Substitutions in a minibinder against ribosome-binding factor A

The starting design was a 65-residue minibinder with three helices, and it had no well-defined position on its target, bacterial ribosome-binding factor A. All structures and binding outcomes described here were computed rather than measured.

Target sequence: MPKEFNRSDRVADAMQRSLANAIRMEIQDPRVGMVNINAVEVSRDLALAKVFVTFIGVDDERAIETSVSILNKAAGFLRNVVSKDLTIRSTPRIHFYYDKTAVRGQVLSSLIDRAIAEDKSHHQDDAGQEEE

Starting binder sequence: SAEAELERLLRFVRRNPEANFNLPIFEKQFRAVLAKADSPAHRRKLIEQMVAQVANELEAYLRKQ

Predicted structure:
Amino acid sequence: MPKEFNRSDRVADAMQRSLANAIRMEIQDPRVGMVNINAVEVSRDLALAKVFVTFIGVDDERAIETSVSILNKAAGFLRNVVSKDLTIRSTPRIHFYYDKTAVRGQVLSSLIDRAIAEDKSHHQDDAGQEEE
Amino acid sequence: SAEAELERLLRFVRRNPEANFNLPIFEKQFRAVLAKADSPAHRRKLIEQMVAQVANELEAYLRKQ
Repeated sequence: MPKEFNRSDRVADAMQRSLANAIRMEIQDPRVGMVNINAVEVSRDLALAKVFVTFIGVDDERAIETSVSILNKAAGFLRNVVSKDLTIRSTPRIHFYYDKTAVRGQVLSSLIDRAIAEDKSHHQDDAGQEEE
Repeated sequence: SAEAELERLLRFVRRNPEANFNLPIFEKQFRAVLAKADSPAHRRKLIEQMVAQVANELEAYLRKQ
């Protein structure tokens, strides 16, 4: 059954969304800054999630190391938050790594542009035209 | 410009709360980071990084659809 490969990818995507929010809401240490999750890699047996991050507003290598350390010290707590959010039987253990390859500029995909275009047609707020 | 792109993305997030984006906390963090900018070029770089962050979260959300 190919479900195991599809499941680890689905878990990785779900964890990326859940962790981004969990860190935003729960990690109050000002040294961490804004955390950008670039990728989540979940092992095939779903035991481990490697989370690759960068930090906005944190440029110094020692500050980056401190930020990663803070996240990894919170990994067990964040795993519990994610577990409740995702309602899966067993949430992978979490380990954070700094993503040294994240120097490429922003590239907005056609996926985002299309979603924004559809949103404008469905959530049109030009009430003047509709109400006249 | 990076500022215009960020505003465009955040407008979408405000209209689509199921994207699991806590906008009040994000905006608080956004302002704190921008207060550290020491030049127009530094500010622009920080905003570009914020665009990338929002884009990453939106792509993860949109891939589920």

Each trial was built on, and compared with, the best design up to that point, called the reference. Substitutions were always in the binder, and target residues are identified as such.

Trial 1. N20G removed the side chain of an asparagine in the loop between helices 1 and 2, which had no assignable contacts in the starting design. The substitution was expected to weaken the complex with the target. The variant could not be placed reliably either, so no contact explained the loss. The starting design remained the reference.

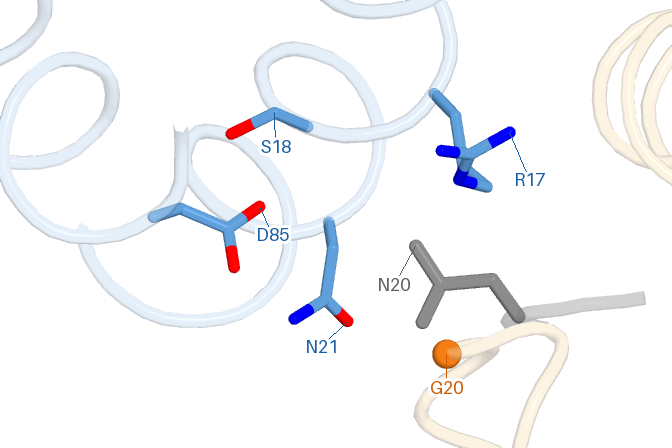
N20G with target R17, S18, N21 and D85; close-ups show the old side chain in gray, the new one in orange and target residues in blue. Only one of the repeated predictions is pictured each time, with dashes for its possible hydrogen bonds; some don't hold up in repeat predictions, and the text doesn't count them.

Trial 2. F30K exchanged an aromatic ring on helix 2, also without assignable contacts, for a flexible, positively charged side chain. Carrying F30K, the binder was predicted to attach far more firmly. It now took a defined position on the target, although K30 itself only grazed target M34. So light a contact hardly explained the gain; possibly the phenylalanine had offered a hydrophobic patch that encouraged competing arrangements. F30K was carried forward.

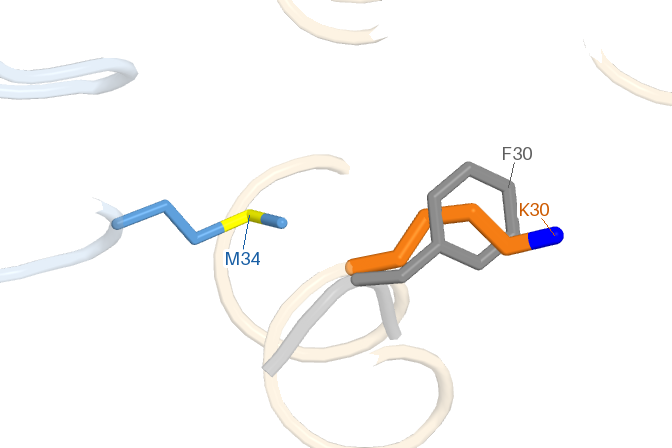
F30K with target M34.

Trial 3. L46F+A60Q enlarged two side chains on helix 3. L46 had brushed target I56 and G57, while A60 had rested against target Q16 and R17. In this variant, the modelled interaction was weakened. F46 lay against target G57, and Q60 kept the alanine's partners. The extra bulk may have fitted poorly, for instance where a small methyl group had let two helices approach closely, but neither substitution was tested alone. Both were dropped.

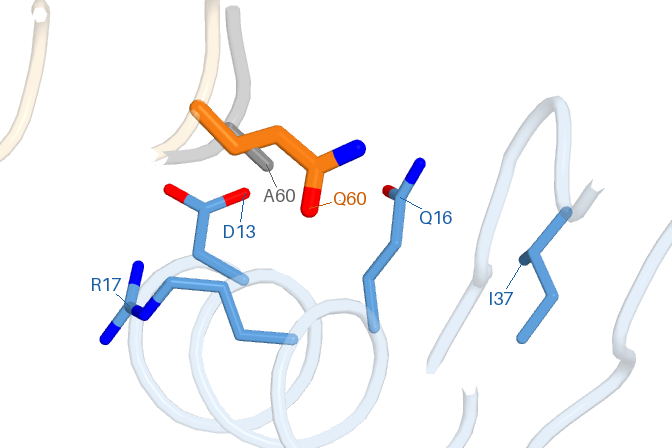
A60Q with target D13, Q16, R17 and I37.

Trial 4. R15W+E57D altered two charged residues. R15 on helix 1 had formed a salt bridge with target D119 and touched target H123; E57 on helix 3 had formed one with target R24 and touched target A20. For this binder, the pair was predicted to hinder binding severely, and the variant had no dependable placement. Tryptophan cannot supply arginine's charge, and aspartate has a shorter reach than glutamate, so losing either or both salt bridges was a plausible cause. The reference stood.

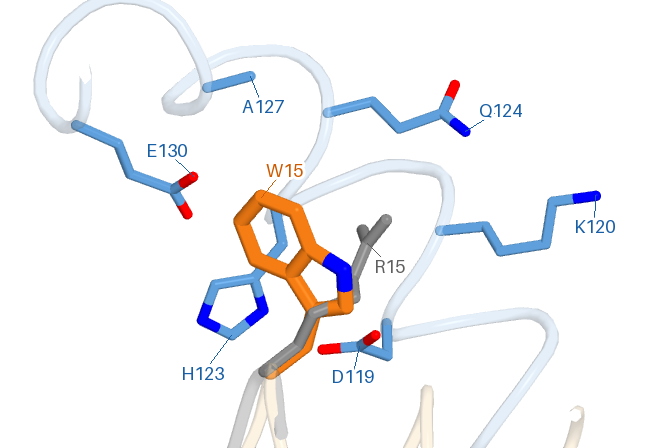
R15W, with the variant laid onto the earlier design's pose, and target D119, K120, H123, Q124, A127 and E130.

Trial 5. A19M+L58I changed a loop alanine that had no lasting target contact and a helix 3 leucine that lay against target I112. The variant was computed to be a better binder than the reference. M19 made a backbone hydrogen bond to target N21, I58 stayed on target I112, and binder R63 gained a hydrogen bond to target Q16. The loop may have settled closer to the target, or isoleucine's branching may have adjusted the seating of helix 3. Their contributions could not be separated, and both were kept.

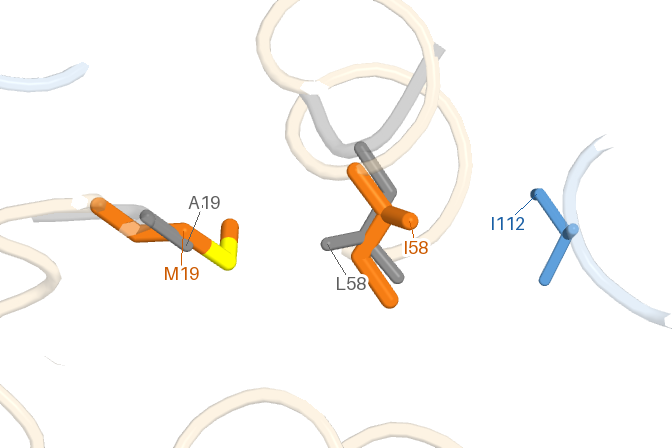
L58I and A19M with target I112.

Trial 6. Q29D put a shorter, negatively charged side chain on helix 2, where glutamine had leaned on target M34. The substitution was expected to leave the strength of the complex essentially unchanged. D29 still met target M34, which suggested that this contact needed neither the amide nor the full length of glutamine. Q29 was retained.

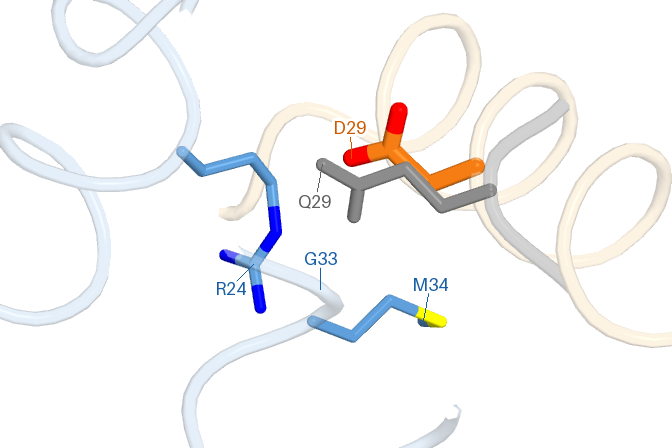
Q29D with target R24, G33 and M34.

Trial 7. Q53M replaced a helix 3 glutamine that had hydrogen-bonded to the backbone of target V35 and lain against target N36 and I56. Carrying Q53M, the binder was predicted to attach about as firmly as before. Methionine gave up the hydrogen bond but contacted target M34, V35, N36 and I56. Broader packing over these strand residues may have offset the lost polar interaction. The reference kept Q53.

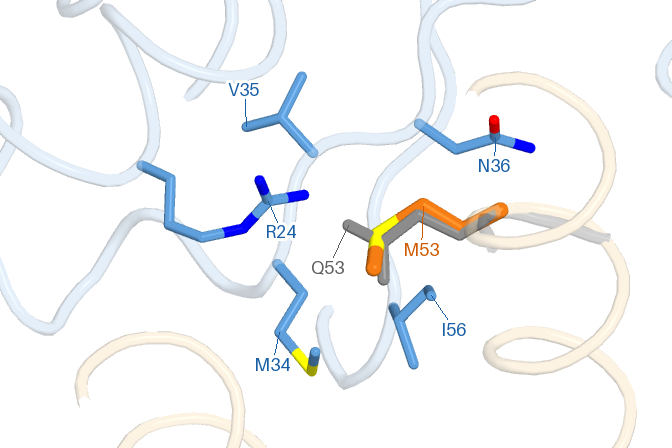
Q53M with target R24, M34, V35, N36 and I56.

Trial 8. F12Y added a hydroxyl to a helix 1 ring that had rested on target A115, I116 and D119. In the F12Y variant, the computed interaction was preserved. Tyrosine touched the same residues, so the shared aromatic ring probably did the work, with no evident benefit from the hydroxyl. The substitution was not adopted.

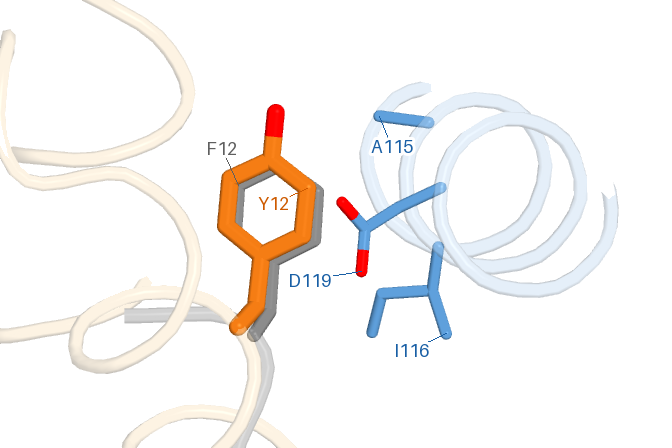
F12Y with target A115, I116 and D119.

Trial 9. N20G+E59L combined the loop glycine with a change from acidic to hydrophobic on helix 3. N20 had only skimmed target N21, and E59 had sat against target I112. For this binder, the pair was predicted to help binding. G20 remained in marginal contact with target N21, while L59 reached target L108, L111 and I112. Binder Q53 gained packing against target V35, whereas binder F12 lost target A115 and binder L62 lost target L111. Leucine probably suited this nonpolar helix face better than a carboxylate did. N20G alone had fared worse in trial 1, but in a design with no defined placement, so its share here stayed uncertain. Both substitutions entered the reference.

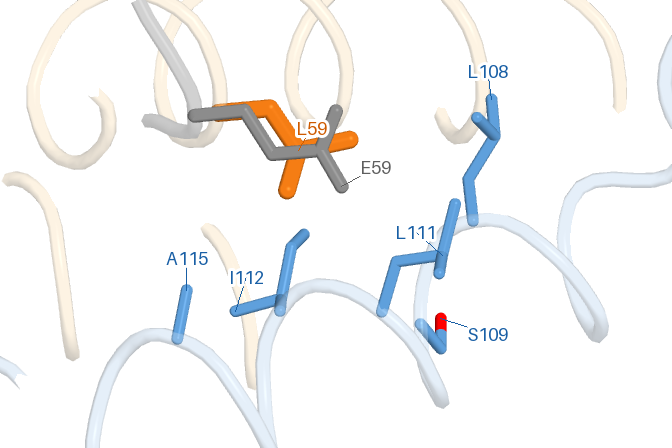
E59L with target L108, S109, L111, I112 and A115.

Trial 10. I25E introduced a negative charge on helix 2, where isoleucine had contacted target R24 and M25. The variant was modelled to be about as good a binder as the reference. E25 kept both contacts without forming a salt bridge to the arginine, and binder Q29 gained a hydrogen bond to the backbone of target R24. Glutamate's methylene groups may have stood in for the isoleucine. I25 stayed.

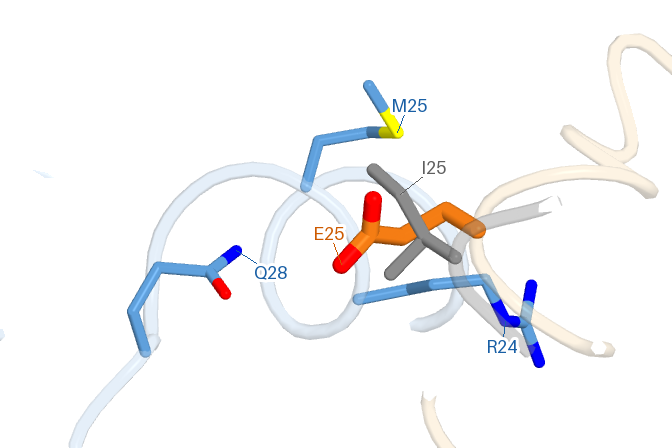
I25E with target R24, M25 and Q28.

Trial 11. R8H+Y61W replaced a helix 1 arginine that had formed a salt bridge with target D113 and a helix 3 tyrosine that had lightly touched target R17. The pair was expected to weaken the complex greatly. H8 lay against target I116 with the salt bridge gone, and W61 made fuller contact with target R17. Binder L9 and A55 also gained contact with target I112. Histidine, being shorter and mostly uncharged, was probably a poor replacement for arginine, although the bulky tryptophan could also have been responsible. Neither was kept.

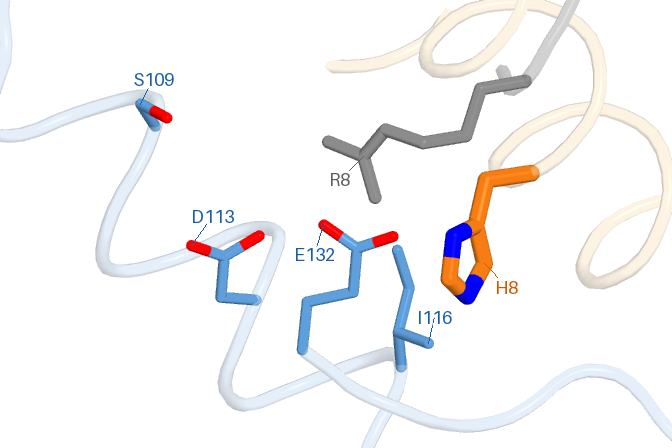
R8H with target S109, D113, I116 and E132.

Trial 12. K64S shortened a residue near the end of helix 3, where lysine had grazed target R17. Carrying K64S, the binder was predicted to attach more firmly. S64 settled against target D13, while binder R63 lost its hydrogen bond to target Q16. Removing a positive charge beside the target's arginine may have relieved repulsion, and the small serine may have let the helix end fit more closely. K64S was carried forward.

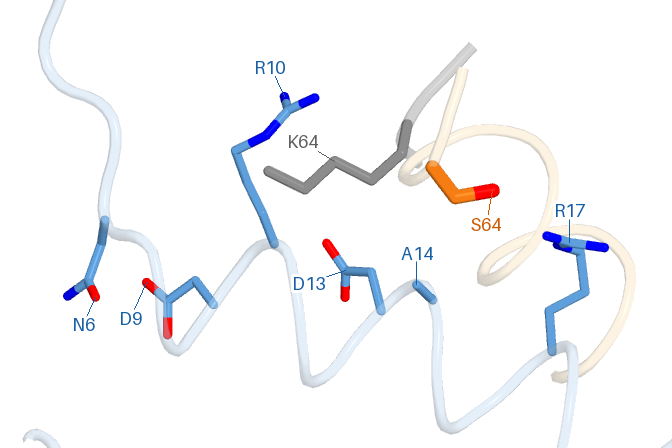
K64S with target N6, D9, R10, D13, A14 and R17.

Trial 13. A52L enlarged a helix 3 alanine that had made only glancing contact with target N36, G105 and L108. In the A52L variant, the predicted interaction stayed at about the same strength. Leucine packed more fully against target N36 and L108. There appeared to be room for a larger side chain, but filling it brought no clear advantage, and A52 was retained.

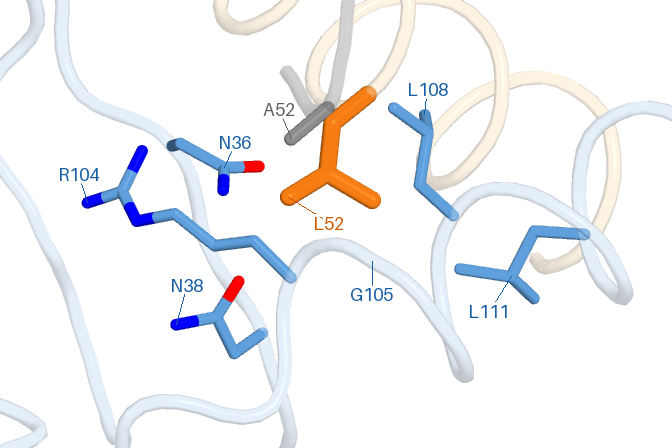
A52L with target N36, N38, R104, G105, L108 and L111.

Trial 14. F26L exchanged a helix 2 ring, which had lain against target R24 and M34, for a smaller aliphatic side chain. For this binder, F26L was computed to hinder binding severely, and the variant lost its defined position on the target. A flat aromatic ring can pack well against both arginine and methionine, and leucine probably lacked the shape and reach to do the same. Hydrophobicity alone seemed insufficient here. The reference kept F26.

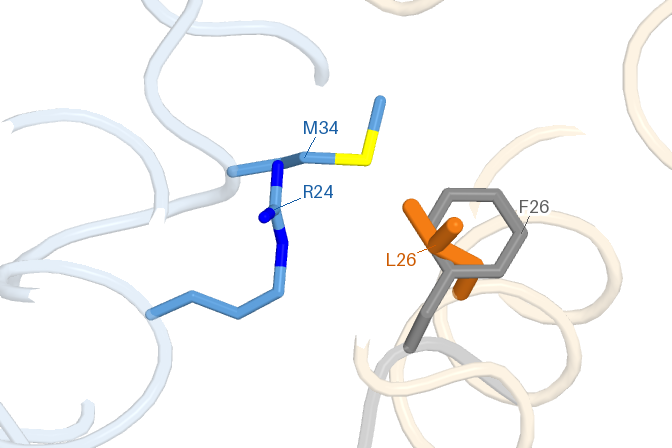
F26L with target R24 and M34.

Trial 15. L9F placed a ring on helix 1, where leucine had touched target I112. The variant was predicted to bind about as well as the reference. F9 kept target I112 and extended to target I116. This nonpolar surface apparently accepted either side chain without rewarding the added contact, and L9 stayed.

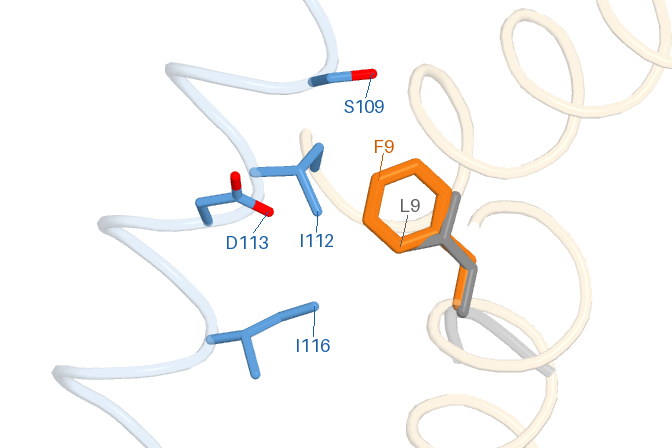
L9F with target S109, I112, D113 and I116.

Trial 16. Q29F put an aromatic residue in place of the helix 2 glutamine beside target M34. The substitution was expected to weaken the complex. F29 still lay against target M34, so the contacts did not explain the decline. Since aspartate had been tolerated, the position may prefer a polar or less bulky side chain to a large hydrophobic ring. The reference was unchanged.

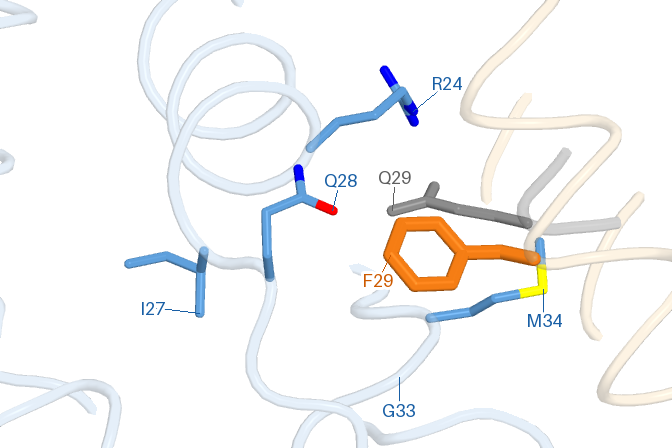
Q29F with target R24, I27, Q28, G33 and M34.

Trial 17. K30F+V33L restored the starting phenylalanine on helix 2 and enlarged the residue one turn along. K30 had brushed target M34, and V33 had rested against it. Carrying both substitutions, the binder was predicted to attach less firmly. F30 made only the same faint contact, L33 lay on target I56 instead of M34, and binder K45 gained a salt bridge with target D59. The direction agreed with the preference for lysine in trial 2, though this variant kept a defined position and the shift at residue 33 may also have contributed. Both were dropped.

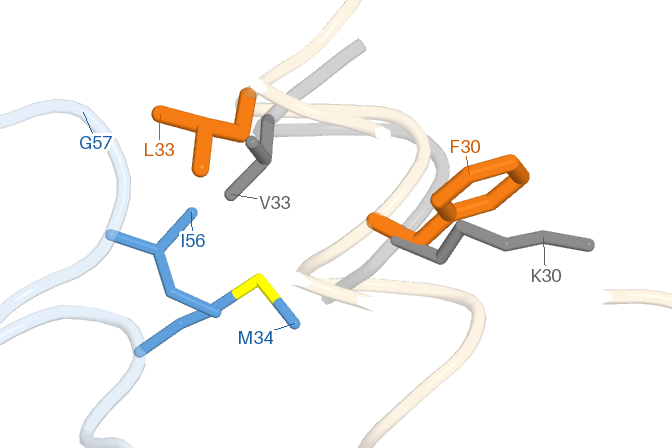
V33L and K30F with target M34, I56 and G57.

Trial 18. N16H changed a loop asparagine just after helix 1 that had made no persistent contact with the target. In the N16H variant, the modelled interaction was preserved. H16 formed a hydrogen bond to target D119, perhaps worth little because water competes for such bonds at the edge of an interface. It was not carried forward.

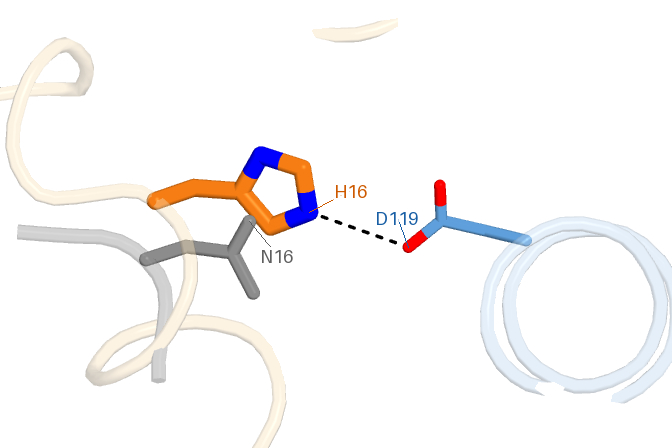
N16H with target D119.

The best design overall was the reference established in trial 12, carrying A19M+N20G+F30K+L58I+E59L+K64S. It was predicted to bind far better than the starting design, and its interface was modelled with confidence.

Final binder sequence: SAEAELERLLRFVRRNPEMGFNLPIFEKQKRAVLAKADSPAHRRKLIEQMVAQVANEILAYLRSQ

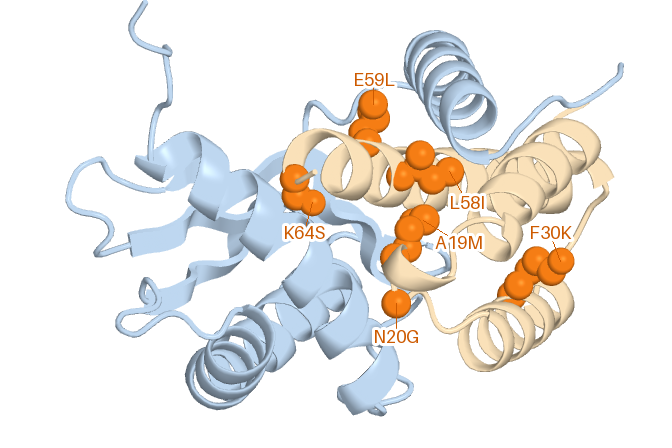
The whole final complex, with the target in pale blue, the binder in pale orange and the side chains that differ from the start as orange spheres.

Against this target, the predictions favored a binder that laid helix 3 across both strands and helices, with polar side chains meeting polar partners. Binder Q53 hydrogen-bonded to the backbone of target V35, although methionine served about equally well. Binder N56, which was never varied, hydrogen-bonded to target N36, N38 and the backbone of I37. Salt bridges joined binder R8, E57 and R63 to target D113, R24 and D13, respectively. Near target D13 and R17, a small neutral serine was preferred to lysine at binder position 64.

Two target patches called for nonpolar side chains. The helix face bearing target L108, I112 and I116 was covered by binder L9, F12, A55, I58 and L59, with phenylalanine tolerated at 9 and tyrosine at 12. The surface around target R24, M34 and I56 was met by binder F26, V33 and M50, and the ring at 26 was the clearest single packing requirement. Beside this patch, the predictions favored polar residues: lysine at 30, and glutamine or aspartate at 29. The loop residues M19 and G20, like I58 and L59, were favored only as members of pairs.

The predictions argued against leucine at binder position 26 and phenylalanine at 29 or 30. Less certainly, because the substitutions came in pairs, they also argued against disturbing the charged residues at 8, 15 and 57 or adding bulk at 33, 46, 60 and 61. Extra contact alone, as at 9, 16 and 52, did not improve predicted binding.